The target is a DUF306 domain-containing protein from Cellvibrio.

Target sequence: MNTRFLLYITIGLMSLTGCAHKNTSTAELVNTYWKLVEIKGTAVAVSDNQREPHMVLNAEQRVAGSDGCNRLMGGYQLSGDSLQFTQMASTRMACLQGASQADLIGVTLPQTARYAIQGEQLELRDASGAIIARFKAVALP

Starting minibinder sequence: DREKLERFLERIREEYPLEDIIKNVEELYELLEEADDNGGIVEIEASDGRRFLLNMYYDDDDDDYNFELFPLRQ

In silico complex, binder last:
């Protein structure tokens, strides 16, 4: 039974969107795998058995990802360099490692007001202009 | 299978205001994967405080897995 759920996600879509990996100057915000590398000034720690904290914003104004423990999902609104996450939701499974980091990610991302991208680096800022998160673009195979 | 998930999503949307929480079949599928890894059950919490229990179970009448969703009281 598990084979049906797993097989349908991984096979068909990656081969159809190969042109985005050629952009070497500035990653696009949308449809990029953003690996979280810093949250509230602290480097993100990822244990061997922990999910990698990340997000992807899709072209339908949805965000999906992980805080390292639970799945994140929600909407976003984008206008120029203004970015706001909306209606965020998460699963609530027991968090064996990285619970405090996951909690910090969950309370921090909704504070986002602006973004900036330099090359493959994404920077989120709150309404006061403080940097609240940094991500790195990761090319998917 | 995708058609089964689409029918489930449509049915629960008629019962609950879920459009902001579970937008599409792809999001539902990811939640069901989490449920499968957790004994068939996962709790979902929205930022507005709404909570739901998603359950995946084997239905003897259908001879297949089926799904249900329950709101949790606040």
């Amino acid at each position: 039974m598990n084979t049906r759920f797993l097989l349908y996600i991984t096979i068909g879509l990656m081969s159809l969107t190969g042109c985005a990996h050629k952009n070497t100057s500035t990653a696009e915000l949308v449809n990029t795998y953003w690996k979280l590398v810093e949250i509230k000034g602290t480097a993100v720690a990822v244990s061997d058995n922990q999910r990698e904290p990340h997000m992807v914003l899709n072209a339908e104004q949805r965000v999906a990802g992980s805080d390292g423990c639970n799945r994140l999902m929600g909407g976003y609104q984008l206008s120029g360099d203004s970015l706001q996450f909306t209606q965020m939701a998460s699963t609530r499974m027991a968090c064996l490692q990285g619970a405090s980091q996951a909690d910090l990610i969950g309370v921090t991302l909704p504070q986002t007001a602006r973004y900036a991208i330099q090359g493959e680096q994404l920077e989120l800022r709150d309404a006061s202009g403080a940097i609240i998160a940094r991500f790195k673009a990761v090319a998917l195979p | 299978d995708r058609e089964k998930l689409e029918r489930f999503l449509e049915r629960i949307r008629e019962e609950y205001p879920l459009e902001d929480i579970i937008k599409n079949v792809e999001e539902l599928y990811e939640l069901l994967e989490e449920a499968d890894d957790n004994g068939g059950i996962v709790e979902i919490e929205a930022s507005d405080g709404r909570r739901f229990l998603l359950n995946m179970y084997y239905d003897d009448d259908d001879d297949d897995y089926n799904f249900e969703l329950f709101p949790l009281r606040q």

All structures and outcomes below were computed, and none was measured experimentally.

## Round 1: Y29E

Relative to the starting design, Y29E made the predicted interaction with the target weaker. Tyr29, in binder helix 2, had no steady target contact, yet the glutamate variant could not be placed reliably. The contacts did not explain this loss.

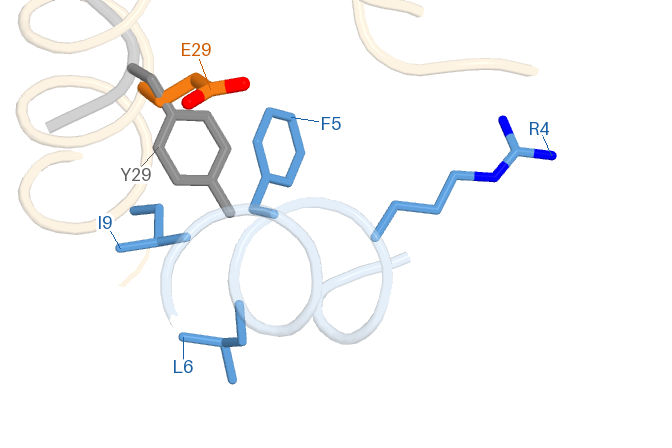
Y29E overlaid on the earlier pose, with the old side chain gray, the new one orange, and target Arg4, Phe5, Leu6 and Ile9 blue. Here and below, any dashes link polar atoms that lie close in one sampled model; the discussion ignores those that don't recur across predictions.

## Round 2: N38V

Relative to the running best, N38V made the design a poorer predicted binder. Asn38, in helix 2, had rested against target Met93, and with valine no dependable binding mode emerged. Although hydrophobic like methionine, the β-branched valine may have suited this helical position poorly.

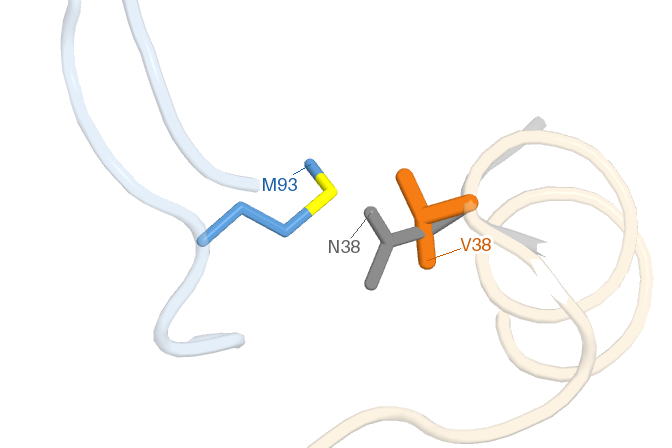
N38V beside target Met93.

## Round 3: E27D+E43V

According to the prediction, the E27D+E43V variant bound worse than the running best. Binder Glu27 (helix 2) had formed a salt bridge with target Arg62, while Glu43 (strand 1) had packed against target Arg92 and hydrogen-bonded to it backbone to backbone. The variant's placement was uncertain, and this round could not separate the two substitutions.

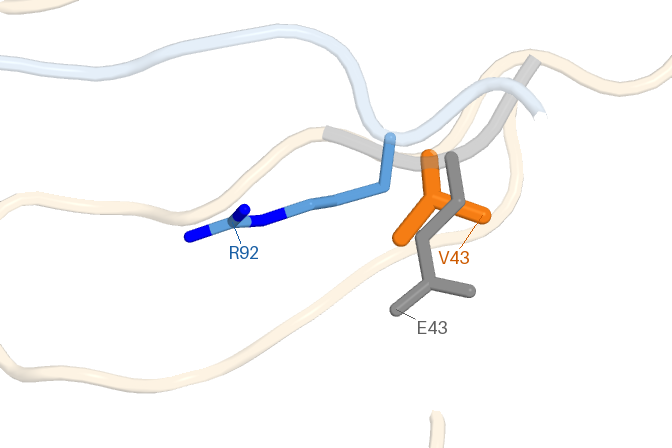
E43V overlaid on the earlier pose, with target Arg92.

## Round 4: I44L+D60E

I44L+D60E left the modelled interaction about as strong as that of the running best. In strand 1, Leu44 packed against target Ser90, which isoleucine had only grazed, and binder Glu27 gained contact with target Met73. Loop position 60 had no steady contact with either side chain. The extra packing brought no evident benefit, and the starting design was retained.

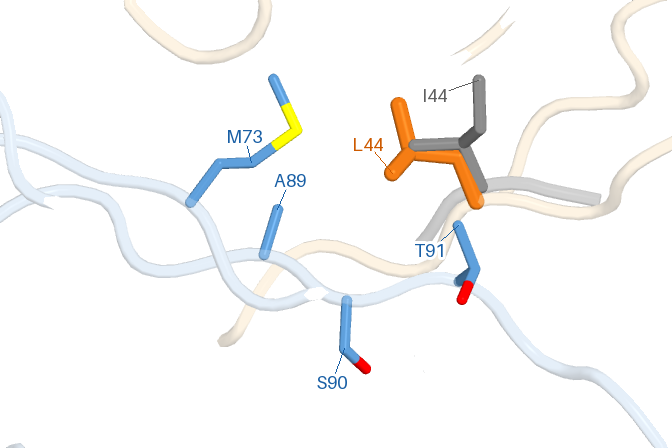
I44L with target Met73, Ala89, Ser90 and Thr91.

## Round 5: E30A

Relative to the running best, E30A made the design a better predicted binder, and it was carried forward. Glu30, in helix 2, had lain against target Arg71 without forming a salt bridge. Alanine kept that contact, suggesting that a small, helix-favoring side chain was sufficient. The gain came even though binder Glu34 lost its salt bridge with Arg71.

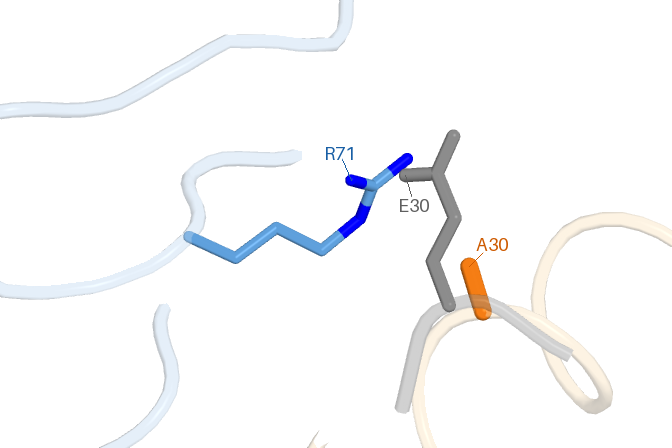
E30A beside target Arg71.

## Round 6: E43P

The E43P variant was predicted to bind far worse than the running best, and no reliable complex was obtained. The backbone of binder Glu43 had hydrogen-bonded with that of target Arg92. Proline lacks an amide hydrogen and restricts backbone geometry, so it probably disrupted the pairing of strand 1 with the target.

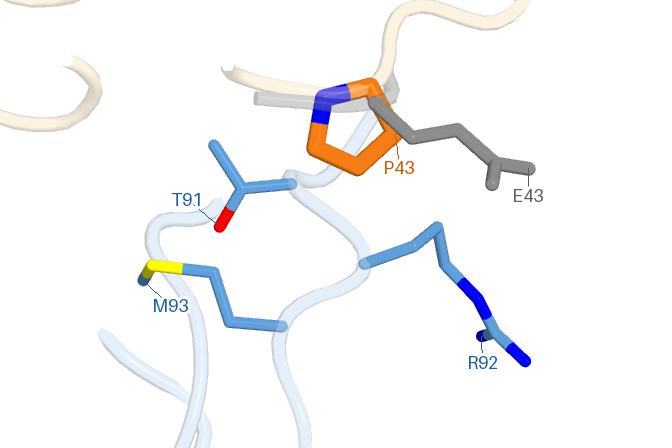
E43P overlaid on the earlier pose, with target Thr91, Arg92 and Met93.

## Round 7: L31A

Relative to the running best, L31A made the computed interaction much weaker. Leu31, in helix 2, had packed against target Met73, and the alanine variant found no convincing position on the target. Truncation likely removed a hydrophobic contact that a methyl group could not replace.

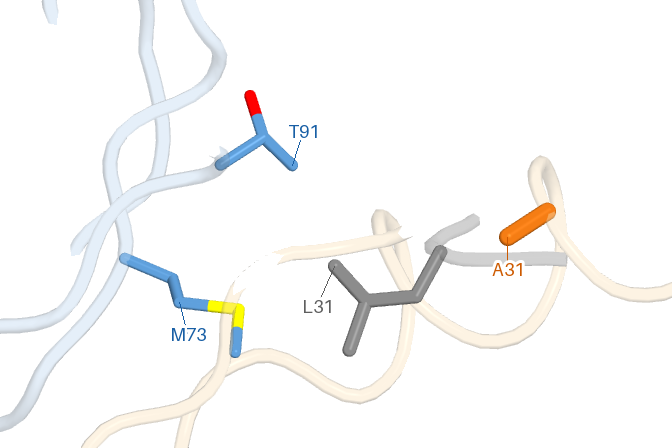
L31A overlaid on the earlier pose, with target Met73 and Thr91.

## Round 8: E34D+E43P

E34D+E43P made the design a far poorer predicted binder than the running best. Glu34, in helix 2, had formed a salt bridge with target Arg51 and leaned on Arg71, while binder Glu43 had paired with target Arg92. The variant could not be positioned with confidence. Because E43P alone had caused a large loss, this result said little about Asp34.

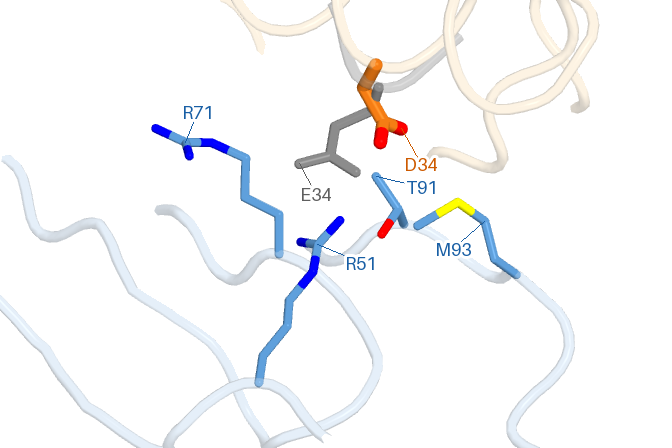
E34D overlaid on the earlier pose, with target Arg51, Arg71, Thr91 and Met93.

## Round 9: E34D

According to the prediction, the E34D variant bound far better than the running best, and the substitution was kept alongside E30A. Asp34 exchanged the salt bridge with target Arg51 for one with Arg71 and packed against target Met93. The backbone of binder Ile21 also gained a hydrogen bond to target Arg62. The shorter acid apparently placed its charge better for Arg71, a benefit that proline had presumably masked in round 8.

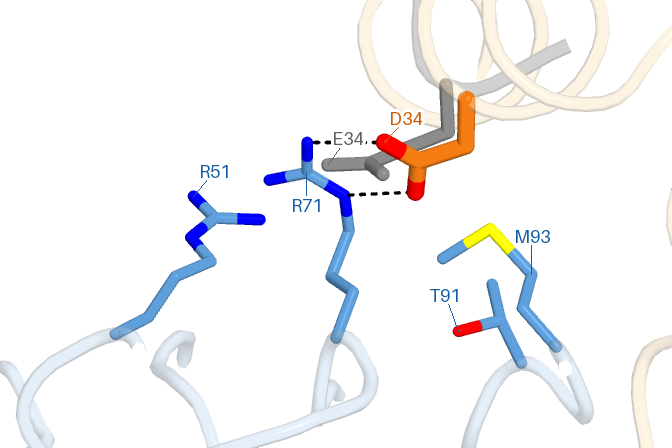
E34D with target Arg51, Arg71, Thr91 and Met93.

## Round 10: A46N+S47M

Relative to the running best, A46N+S47M weakened the predicted interaction. Position 46, in strand 1, only brushed target Met88 and Ala89 before and after. In the following loop, Met47 kept the backbone pairing and packing with Met88 and reached target Pro110, but lacked serine's additional hydrogen bond to the Met88 backbone. Binder Ile21 also lost its bond to target Arg62. These losses may have outweighed the new packing, although neither substitution was tested alone.

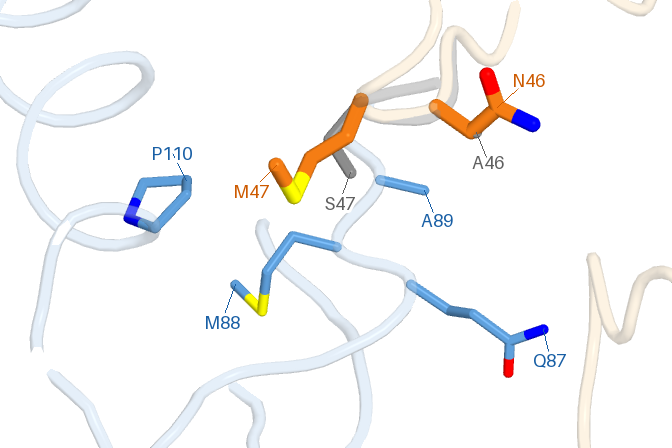
A46N+S47M with target Gln87, Met88, Ala89 and Pro110.

## Round 11: D20G+K23A

D20G+K23A made the design a better predicted binder than the running best, and both loop substitutions were carried forward. Asp20 had rested against target Gln87, whereas Gly20 made a backbone hydrogen bond to target Arg62, replacing the one from binder Ile21. Ala23 packed against Arg62 as lysine had. Glycine's flexibility and the removal of a positive charge beside arginine could each have helped, but their effects were not separated.

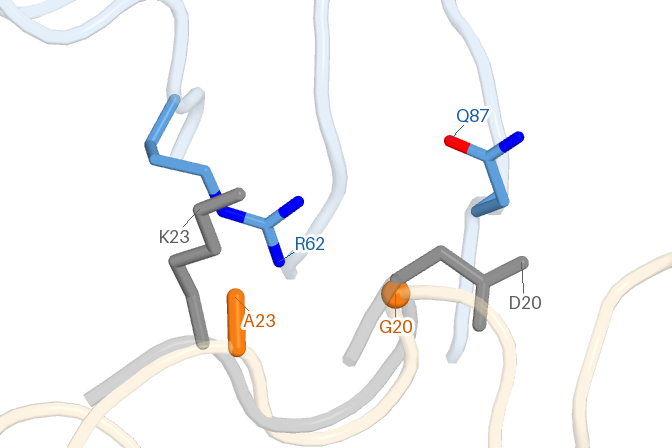
D20G+K23A with target Arg62 and Gln87.

## Round 12: E27D

The E27D variant was predicted to bind far worse than the running best. Asp27, in helix 2, still formed the salt bridge with target Arg62, so the contacts did not account for the loss. With one methylene fewer, aspartate may have reached the arginine only in a less favorable geometry.

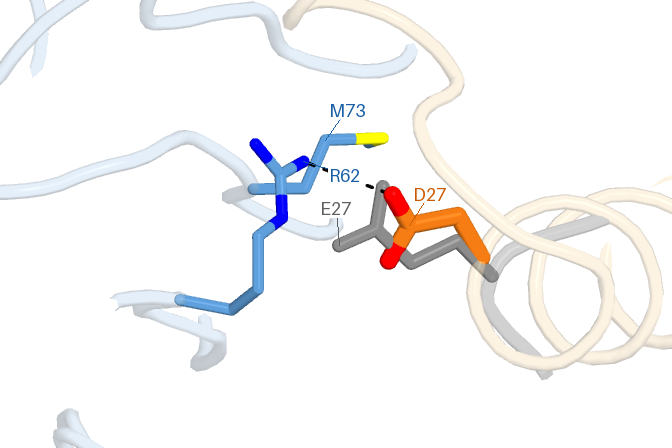
E27D with target Arg62 and Met73.

## Round 13: I21V

Relative to the running best, I21V made the modelled interaction neither appreciably stronger nor weaker, and it was not kept. Both side chains at this loop position packed against target Ala89, suggesting that isoleucine's extra carbon was dispensable. A new hydrogen bond from the backbone of binder Glu19 to target Gln87 brought no net gain.

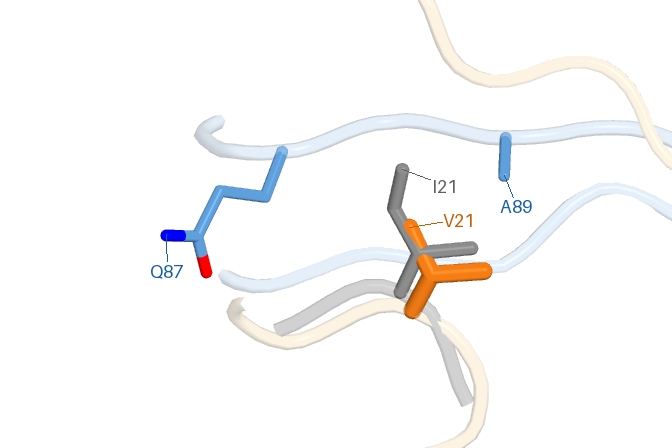
I21V with target Gln87 and Ala89.

## Round 14: I21V+D37E

I21V+D37E gave a predicted binder roughly equivalent to the running best, which was retained. Val21 again contacted target Ala89, and the bond between binder Glu19 and target Gln87 reappeared. Position 37, in helix 2, had no lasting target contact as either acid, consistent with its tolerance of the longer side chain.

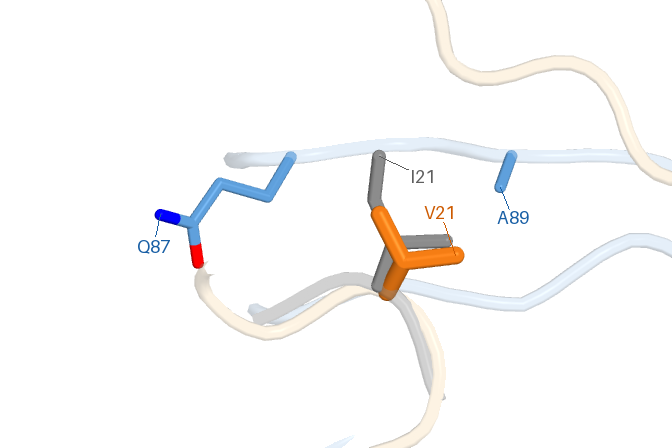
I21V in the double variant, with target Gln87 and Ala89.

## Round 15: E43P+I44L

According to the prediction, the E43P+I44L variant bound far worse than the running best. The binder shifted, and neither strand 1 position held a steady target contact. The backbone pairing with target Arg92 disappeared, as did the bond from binder Gly20 to target Arg62. Proline was the likelier cause, since it had been damaging alone and Leu44 had been tolerated in round 4.

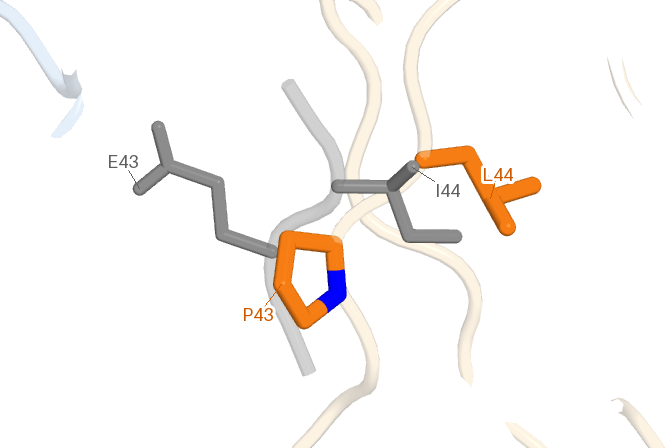
E43P+I44L, with the earlier binder overlaid on the new pose and no target residue near enough to draw.

## Round 16: I41S+M56A

Relative to the running best, I41S+M56A left the predicted interaction essentially unchanged, and neither substitution was kept. Binder positions 41 (strand 1) and 56 (strand 2) made no persistent target contact before or after, which probably explained why smaller side chains were tolerated.

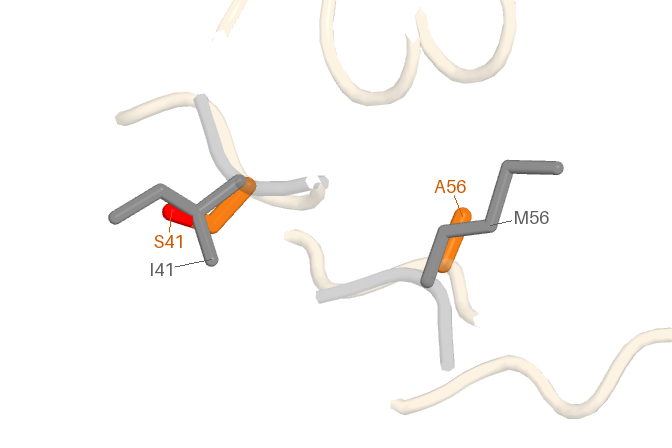
I41S+M56A, with no target residue near enough to draw.

## The best design and what the predictions favor

The best design came from round 11 and carried D20G+K23A+E30A+E34D. It was predicted to bind far better than the starting design, with a confidently modelled interface.

Final sequence: DREKLERFLERIREEYPLEGIIANVEELYALLEDADDNGGIVEIEASDGRRFLLNMYYDDDDDDYNFELFPLRQ

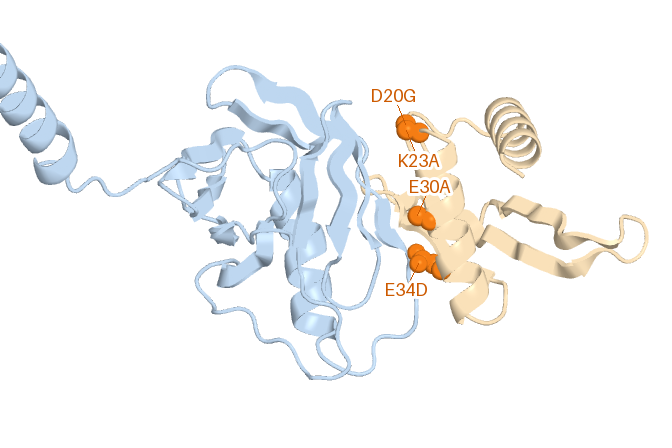
The final complex, with the target pale blue, the binder pale orange and the side chains that differ from the start as orange spheres.

The predictions favor a binder that pairs with the target backbone: binder Glu43 with target Arg92, Glu45 with Ser90, and Ser47 with Met88. Glu45 adds a salt bridge to Arg92, and the small, polar Ser47 adds a second hydrogen bond to Met88. Nearby, binder Val42 covers target Thr91 and Met93.

Along helix 2, they favor acids of particular lengths: glutamate at 27 for target Arg62 and aspartate at 34 for target Arg71. They also favor a small residue at 30, a bulky hydrophobic one at 31 against target Met73, and asparagine over valine at 38. In the preceding loop, Gly20 and Ala23 together suit Arg62, and either isoleucine or valine serves at 21.

The predictions argue against proline at binder position 43, shortening Glu27 or Leu31, and combining Asn46 with Met47. They also disfavor glutamate in place of Tyr29, a reminder that a residue without steady target contacts can still matter.